The target was the MmcQ/YjbR family DNA-binding protein from a Chloroflexota bacterium.

Target sequence: MSAQALENLRALKDCSAGQRVTFQARVLRLWDVGGLRMCLVGDDSALMRVEIAEAGVLERKSYEFRDALVRQYPGGWHSATLDEESRVVPLDYEVQISQDEEYIERTFKILSGVQRKKGRAAGRLGPWRHPSSKERGGE

Starting minibinder sequence: QERRRSYTYEEFKELVEEAREVLGLSPAQYARLLAFLKLFRDPPASDEVIDAFLDFVISLRFQ

Co-folded model of the target and the binder:
């Protein structure tokens, strides 16, 4: 049972670092940064970056992210991380998105563009088929 | 495993300006972003700082 089910992604701003939360979101973009897997997710309230580990997720699919770990930074609440205690459960409906595709793509370009400008290729990942958080991403 | 490359202050500023223009930040949002940038003025931003920046930028529109 998760510690707290969020009404929506925007509610994350009211959570504490290290808190376990459960939320529903659509996976919008997937990419790899330095061997870490990143996911841009969204709902009708916000977009958010999630670091994924063993969970297999697909772009354009909606999931319940259970027992995700809240990460807090100076200046605000911004992300969640999945670890071995987290689970990702497919939903049989699509989570609605309030942002249009152009905004999502612009957001993704900023996130991934950092890597291209610094000499490291960033790209969208294909479907993740097997949990491998204890194996480094790839090879 | 390769580490992300660190960023100079000038590269970080370029990223801030790109985010402002691409995401259409309001003057208030931009001011908050600049305040965030000032926390990391010293030499090259680590991967953690860059992740915090990206998450902060995403959060600004949904404040």
């Amino acid at each position: 049972m998760s510690a707290q089910a969020l009404e929506n992604l925007r509610a994350l701003k009211d959570c504490s670092a290290g808190q376990r939360v459960t939320f529903q979101a659509r996976v919008l973009r997937l990419w790899d940064v330095g061997g870490l897997r990143m996911c841009l997710v969204g709902d009708d309230s916000a977009l958010m970056r999630v670091e994924i580990a063993e969970a297999g997720v697909l772009e354009r699919k909606s999931y319940e992210f259970r027992d995700a770990l809240v990460r807090q930074y100076p200046g605000g609440w911004h992300s969640a991380t999945l670890d071995e205690e987290s689970r990702v459960v497919p939903l049989d409906y699509e989570v609605q998105i309030s942002q249009d595709e152009e905004y999502i793509e612009r957001t993704f370009k900023i996130l991934s563009g950092v890597q291209r400008k610094k000499g490291r290729a960033a790209g969208r990942l294909g479907p993740w088929r097997h949990p491998s958080s204890k194996e480094r991403g790839g090879e | 495993q390769e580490r992300r490359r660190s960023y100079t202050y000038e590269e970080f500023k370029e990223l801030v300006e790109e985010a402002r223009e691409v995401l259409g930040l309001s003057p208030a949002q931009y001011a908050r972003l600049l305040a965030f940038l000032k926390l990391f003025r010293d030499p090259p931003a680590s991967d953690e700082v860059i992740d915090a920046f990206l998450d902060f930028v995403i959060s600004l529109r949904f404040q």

All structures and changes in binding were computed predictions, not laboratory measurements.

The first candidate carried F56A and S59Q in the binder's third helix. It was predicted to bind better than the starting design and became the current lead. F56 had only grazed target G75, whereas A56 rested against target W77. Q59 reached further than serine, meeting target W77 and H78 and hydrogen bonding to the H78 backbone. A closer fit around the tryptophan probably contributed, although the two replacements were not separated here.

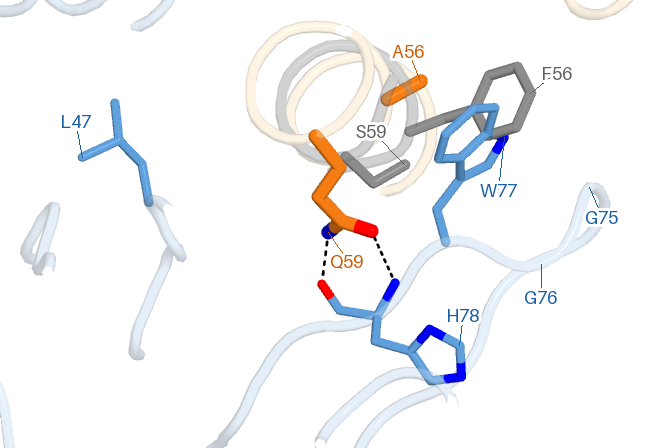
S59Q and F56A near target G75, W77 and H78, with old side chains in gray, new ones in orange and target residues in blue. Each close-up shows one of several predicted models, with close polar atoms joined by dashes; some don't hold up in repeat predictions, and the text doesn't count them.

With I58Q, also in the third helix, predicted binding was far weaker, and the replacement was dropped. I58 had lain against target L40, L47, M48, R49 and L111. The candidate could not be placed reliably on the target, but a polar amide would plausibly be costly to bury in this mostly hydrophobic patch.

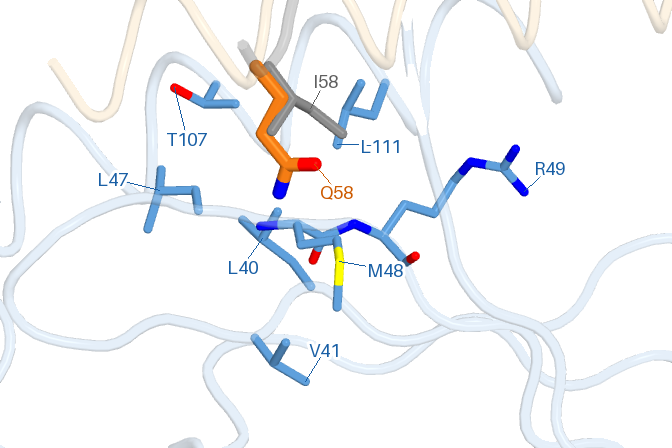
I58Q among target L40, L47, M48, R49 and L111.

R4E in the binder's N-terminal loop, with E48D and Q59S in the third helix, was expected to hurt, so the current lead stood. Position 4 had no stable contact either way, and the shorter D48 nearly lost touch with target Y73. Serine at 59 still met target W77 but gave up H78, including the backbone hydrogen bond. These losses apparently outweighed a new salt bridge from binder D51 to target R49.

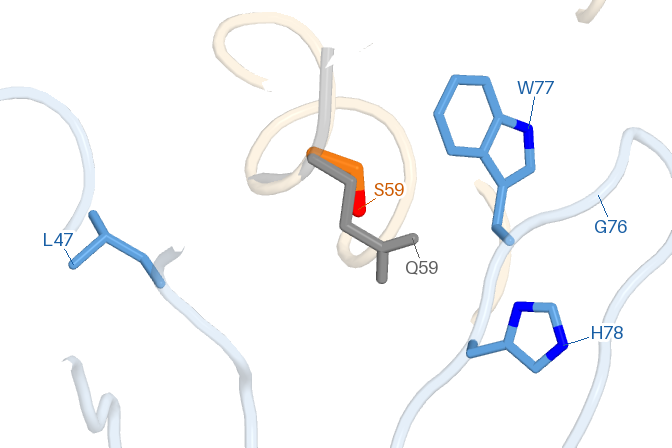
Q59S beside target W77 and H78.

The combination of R3Y, R4G, F40Y and L60V was predicted to be advantageous and was carried forward. In the second helix, Y40 reached target P74, where phenylalanine had made no lasting contact. V60 met target W77 as leucine had. In the loop, Y3 found no stable partner and G4 only brushed target A121 and A122. The added proline contact may have helped, as may removing two arginines near a basic surface.

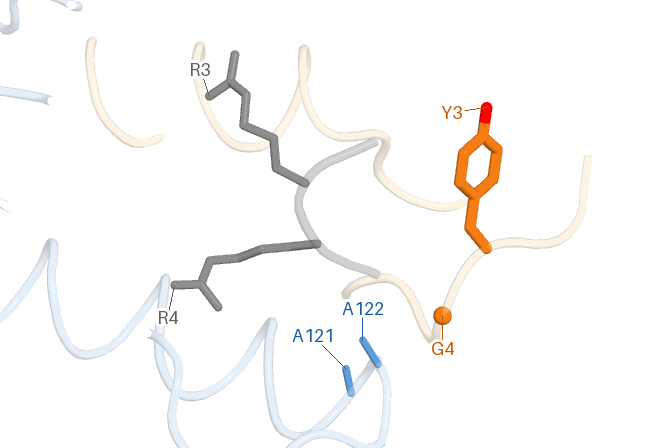
R3Y and R4G with target A121 and A122.

A candidate bearing F36Y, F53M and R61I was predicted to bind far worse and was rejected. In the current lead, binder F36 lay against target W77, binder R61 lay against target Y103, and binder F53 skimmed target V114. No dependable model of the new complex emerged, so the loss could not be traced to any one contact.

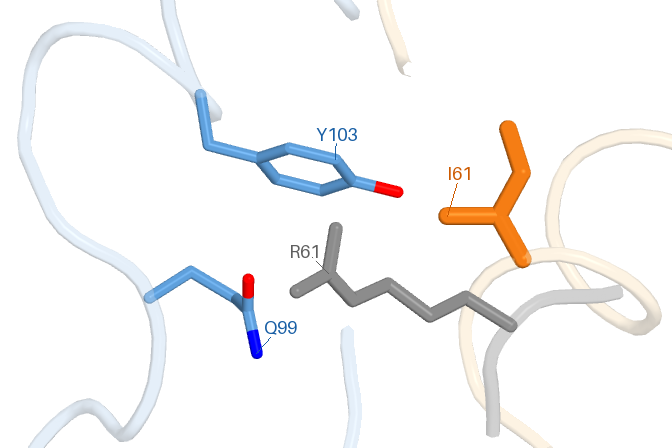
R61I near target Q99 and Y103.

Together, R5K, L23V, R61F and F62K were predicted to be severely damaging, and none was kept. L23, in the binder's first helix, had contacted target Y103, R106, T107 and I110, while binder F62 had covered target A46, L47 and Q99. Shortening the leucine and exchanging the ring for a charge may have weakened both patches, but the candidate's placement was too uncertain to show this.

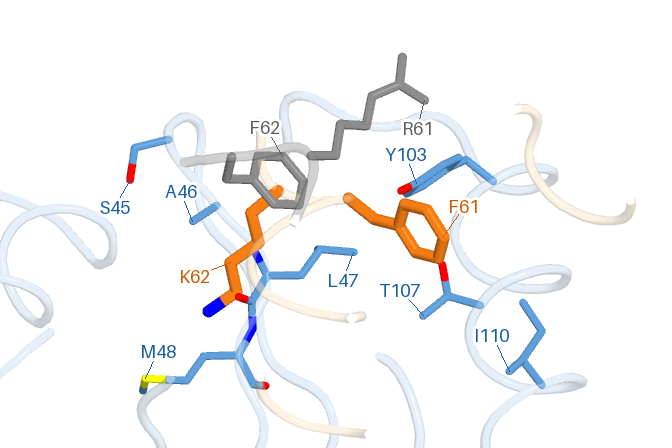
F62K and R61F with target A46, L47 and Y103.

R5Q, A19L, L39F and E48L left predicted binding about the same, and the current lead was retained. Q5 formed a hydrogen bond between its backbone and that of target K117, L19 settled against target I110, and L48 added contact with target P74. However, position 39 lost that same proline, and binder Y7 and L15 lost interactions with target V114. The gains and losses appeared to cancel.

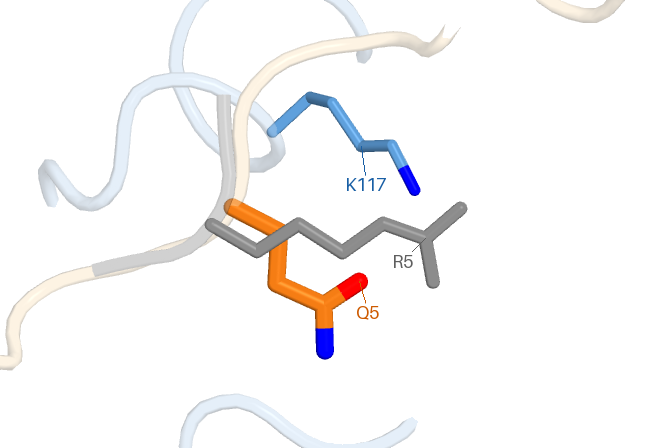
R5Q beside target K117.

The single replacement F36L, in the second helix, was expected to help and was adopted. Phenylalanine had leaned on target W77, whereas leucine only lightly touched target P74 and W77. Elsewhere, binder E48 and A52 gained contact with target P74, and binder D51 formed a salt bridge with target K118. The smaller side chain may have let its neighbors seat better, since its own contacts did not explain the gain.

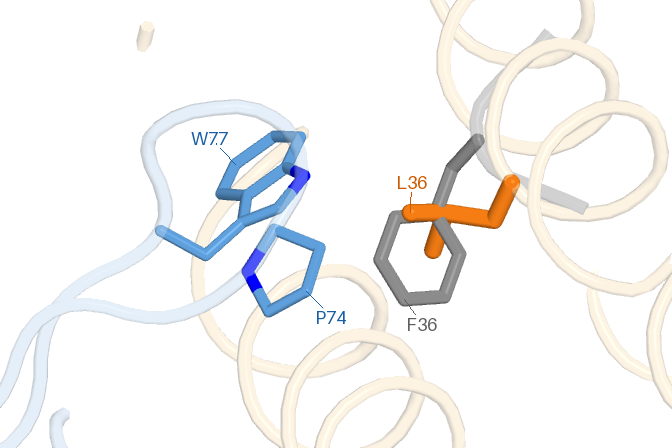
F36L near target P74 and W77.

D55S, in the third helix, was predicted to be tolerated, with no clear benefit, and was not carried forward. The aspartate's salt bridge to target R49 became a hydrogen bond. Serine also kept the contact with target Y73 and hydrogen bonded to the backbone of target H78. These neutral polar interactions seemed to compensate for the lost charge pair.

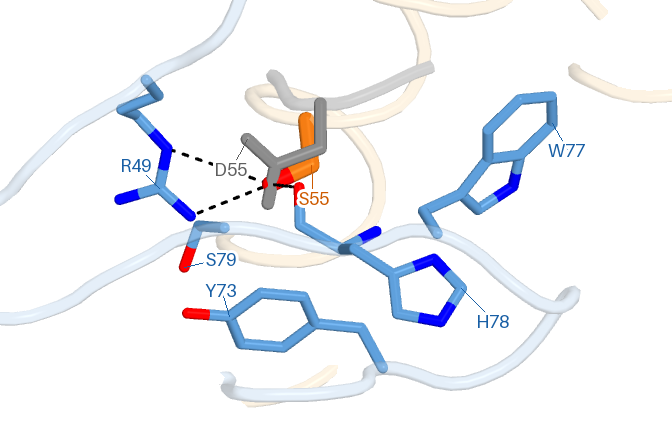
D55S with target R49, Y73 and H78.

Predicted binding was stronger with I58A, which entered the current lead. Of the isoleucine's broad hydrophobic patch, alanine retained only target M48. However, binder A52, D55 and V57 gained contacts with target Y73, S79 and L111, respectively. Taken with I58Q, this suggested that a small nonpolar residue suited the site, perhaps by letting the helix settle closer. Alanine's strong helix preference may also have contributed.

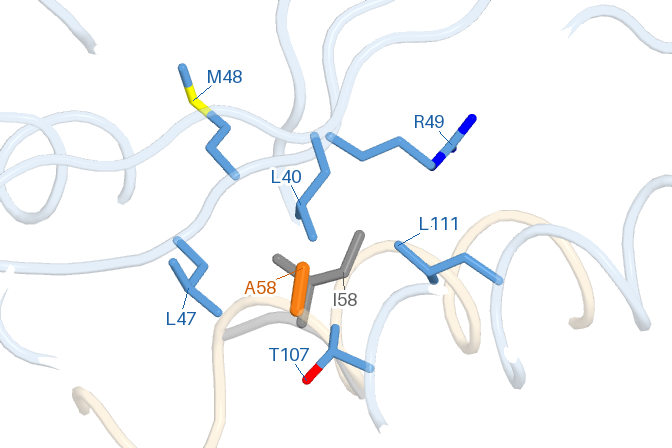
I58A among target L40, L47, M48 and L111.

The loop replacements Y3V and Y7E gave a candidate that was predicted to bind worse and was set aside. Position 3 had no stable partner before or after. Y7 had lain against target V114 and K117, whereas glutamate held neither. The binder shifted, and its E11 exchanged a salt bridge with target K117 for one with K118. Loss of the aromatic contact at position 7 was the likelier cause, though it was not isolated.

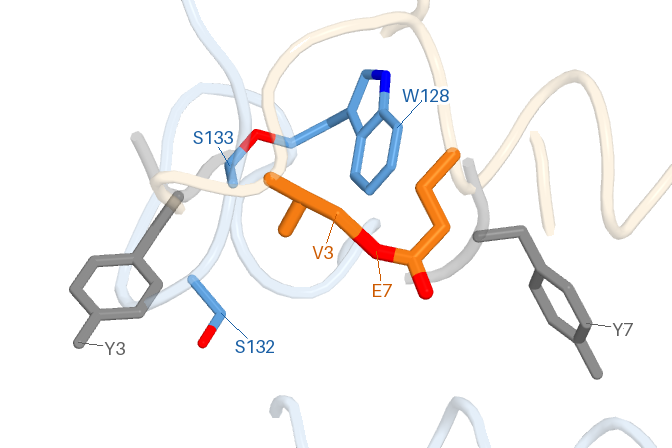
Y7E and Y3V with target W128, S132 and S133.

Pairing G4V with F62Y was expected to hurt greatly, and the current lead was unchanged. G4 had made no regular target contact, while F62 had rested on target S45, A46, L47 and Q99. With no reliable bound arrangement for the candidate, the cause stayed open. The added hydroxyl may have fitted poorly in that patch, or valine may have restricted a loop that glycine left flexible.

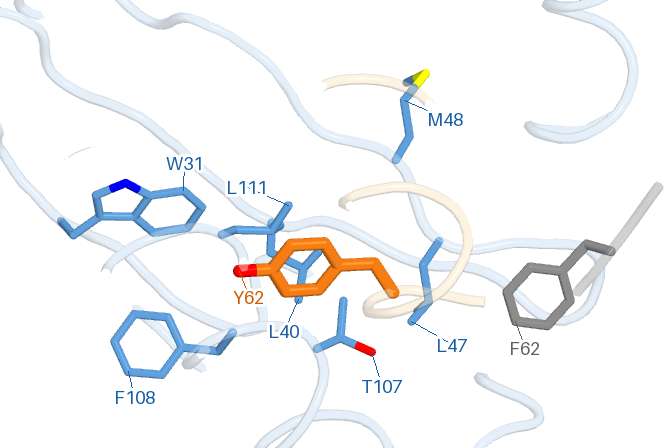
F62Y with target L40, L47, M48 and L111.

Y3W, Y7Q and L54I made predicted binding much weaker and were discarded. W3 and Q7 only grazed target K117 and K118, respectively, leaving the former Y7 contacts unreplaced. I54 kept target L111, V114 and Q115 but lost R49, and binder E48 and A52 parted from target P74. The missing tyrosine at 7 and a beta-branched residue in the third helix could both have contributed, although these modest contact changes did not fully explain so large a loss.

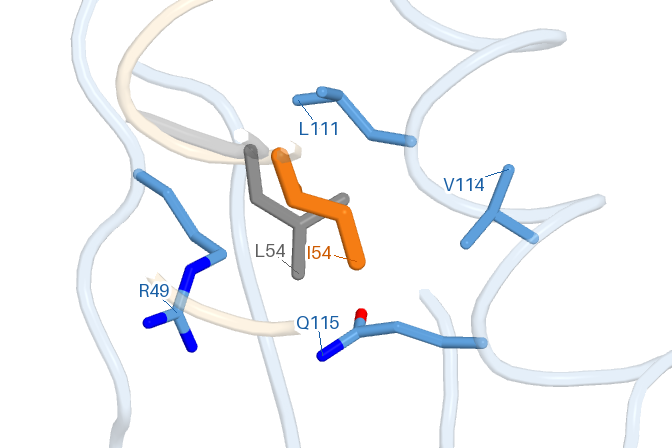
L54I beside target R49, L111, V114 and Q115.

The candidate with E2R, I50M and V57I was predicted to bind better and became the current lead. E2 had lacked a stable partner. With the binder in a shifted position, R2 lay across target V33, L36 and M38, formed a salt bridge with target E51, and hydrogen bonded backbone to backbone with target G34. Binder Y3 also engaged target V33 and R49. Position 50 lost target K118, and position 57 kept target I110 but lost L111. The newly anchored loop plausibly explained the gain despite the nearby positive charges of target R49 and R71, but E2R was not tested alone.

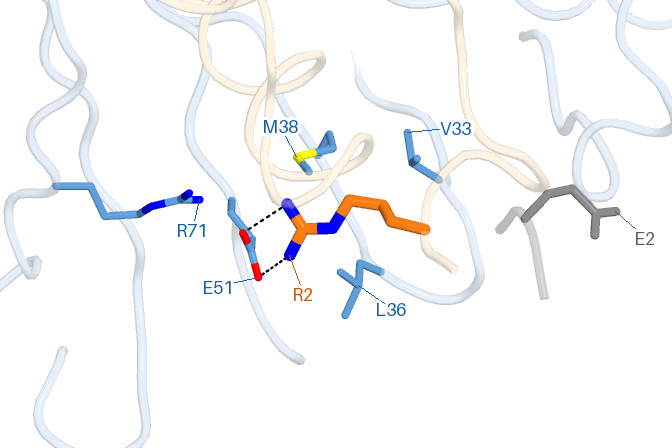
E2R with target V33, L36, M38, E51 and R71.

As a set, R5Y, L54F and A58P were predicted to be damaging and were not retained. The binder adopted a different orientation, with Y5 hydrogen bonding to the backbone of target S112 and G113. F54 added target S112 to the leucine's contacts, and position 58 moved from target L111 to W77. Proline lacks the backbone amide hydrogen that a helix relies on, so it may have distorted the third helix. The bulkier F54 could also have displaced it.

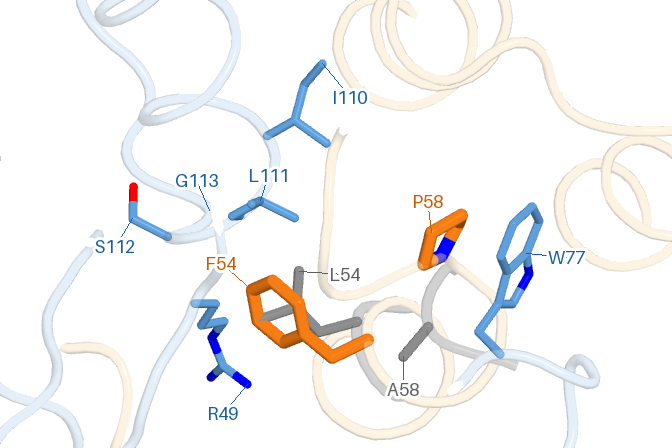
L54F and A58P near target R49, W77, L111 and S112.

Predicted binding was far weaker after E18M and L23A in the first helix, so the current lead remained. M18 made firmer contact with target I110 than glutamate had and reached target W128. L23 had spanned target Y103, R106 and I110, whereas alanine scarcely reached Y103. The binder shifted, and the backbone of its V22 lost a hydrogen bond to target R106. The methionine contacts apparently could not make up for the missing leucine.

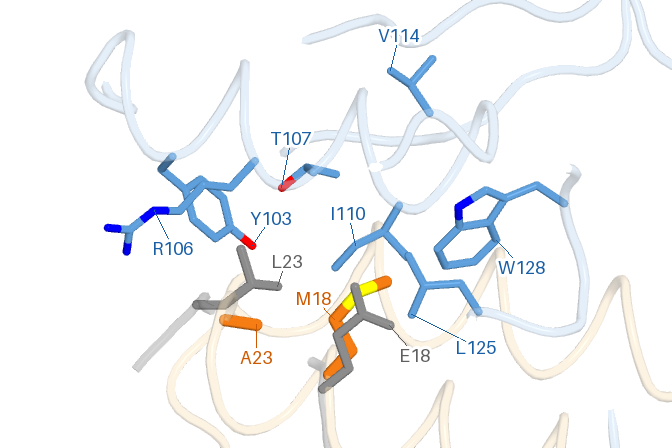
E18M and L23A with target Y103, R106, I110 and W128.

A candidate combining R2Q, E14K, L23Y and L39M was predicted to bind much worse and was rejected. Binder E14 had no stable target contact, and binder L39 had touched target P74. Glutamine at 2 could not have kept the salt bridge to target E51, and tyrosine at 23 may have been too bulky for the leucine's site. Both explanations remained tentative because the complex could not be modelled with confidence.

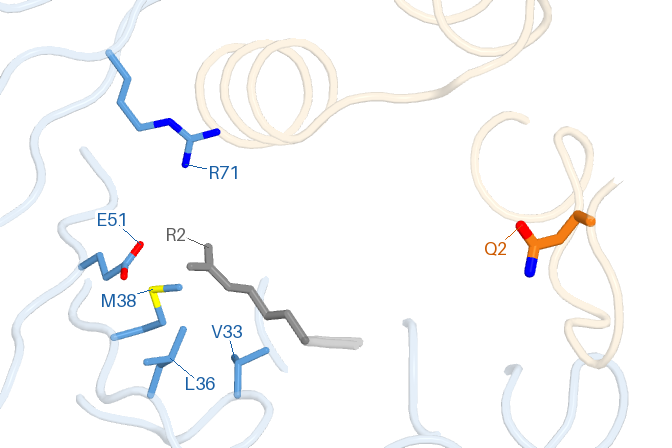
R2Q with target V33, L36, M38 and E51.

The best design overall was the candidate that introduced E2R, I50M and V57I, having inherited R3Y, R4G, F36L, F40Y, F56A, I58A, S59Q and L60V. It was predicted to bind far better than the starting design, and its interface was modelled with confidence.

Final sequence: QRYGRSYTYEEFKELVEEAREVLGLSPAQYARLLALLKLYRDPPASDEVMDAFLDAIAQVRFQ

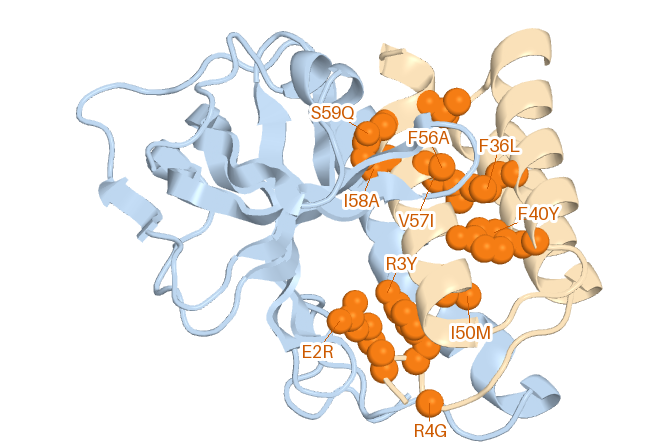
The final complex, with the target in pale blue, the binder in pale orange and side chains that differ from the start as orange spheres.

Overall, the predictions favored a binder whose third helix carried most of the interface. This meant leucine at 54 and a small nonpolar residue at 58 against target L111, compact residues at 56 and 60 around target W77, and glutamine at 59 reaching the backbone of target H78. Binder D51 and D55 paired with target R49, although serine was tolerated at 55. At the helix end, binder R61 and F62 met target Q99 and Y103, with the phenyl ring also covering target A46 and L47.

Around that helix, the predictions favored leucine at binder position 23 against target Y103, R106 and I110, and leucine at 36 and tyrosine at 40 beside target P74. In the loop, they favored arginine at 2, whose long side chain crossed a hydrophobic patch and paired with target E51, supported by tyrosine at 3.

The clearest choice to avoid was glutamine at binder position 58. The predictions also disfavored candidates that put proline there, reverted Q59 to serine, or replaced binder Y7, L23, L54, R61 or F62, although those replacements always came with others. Extra bulk and extra contacts were not reliably useful: both single replacements that strengthened predicted binding made a nonpolar side chain smaller.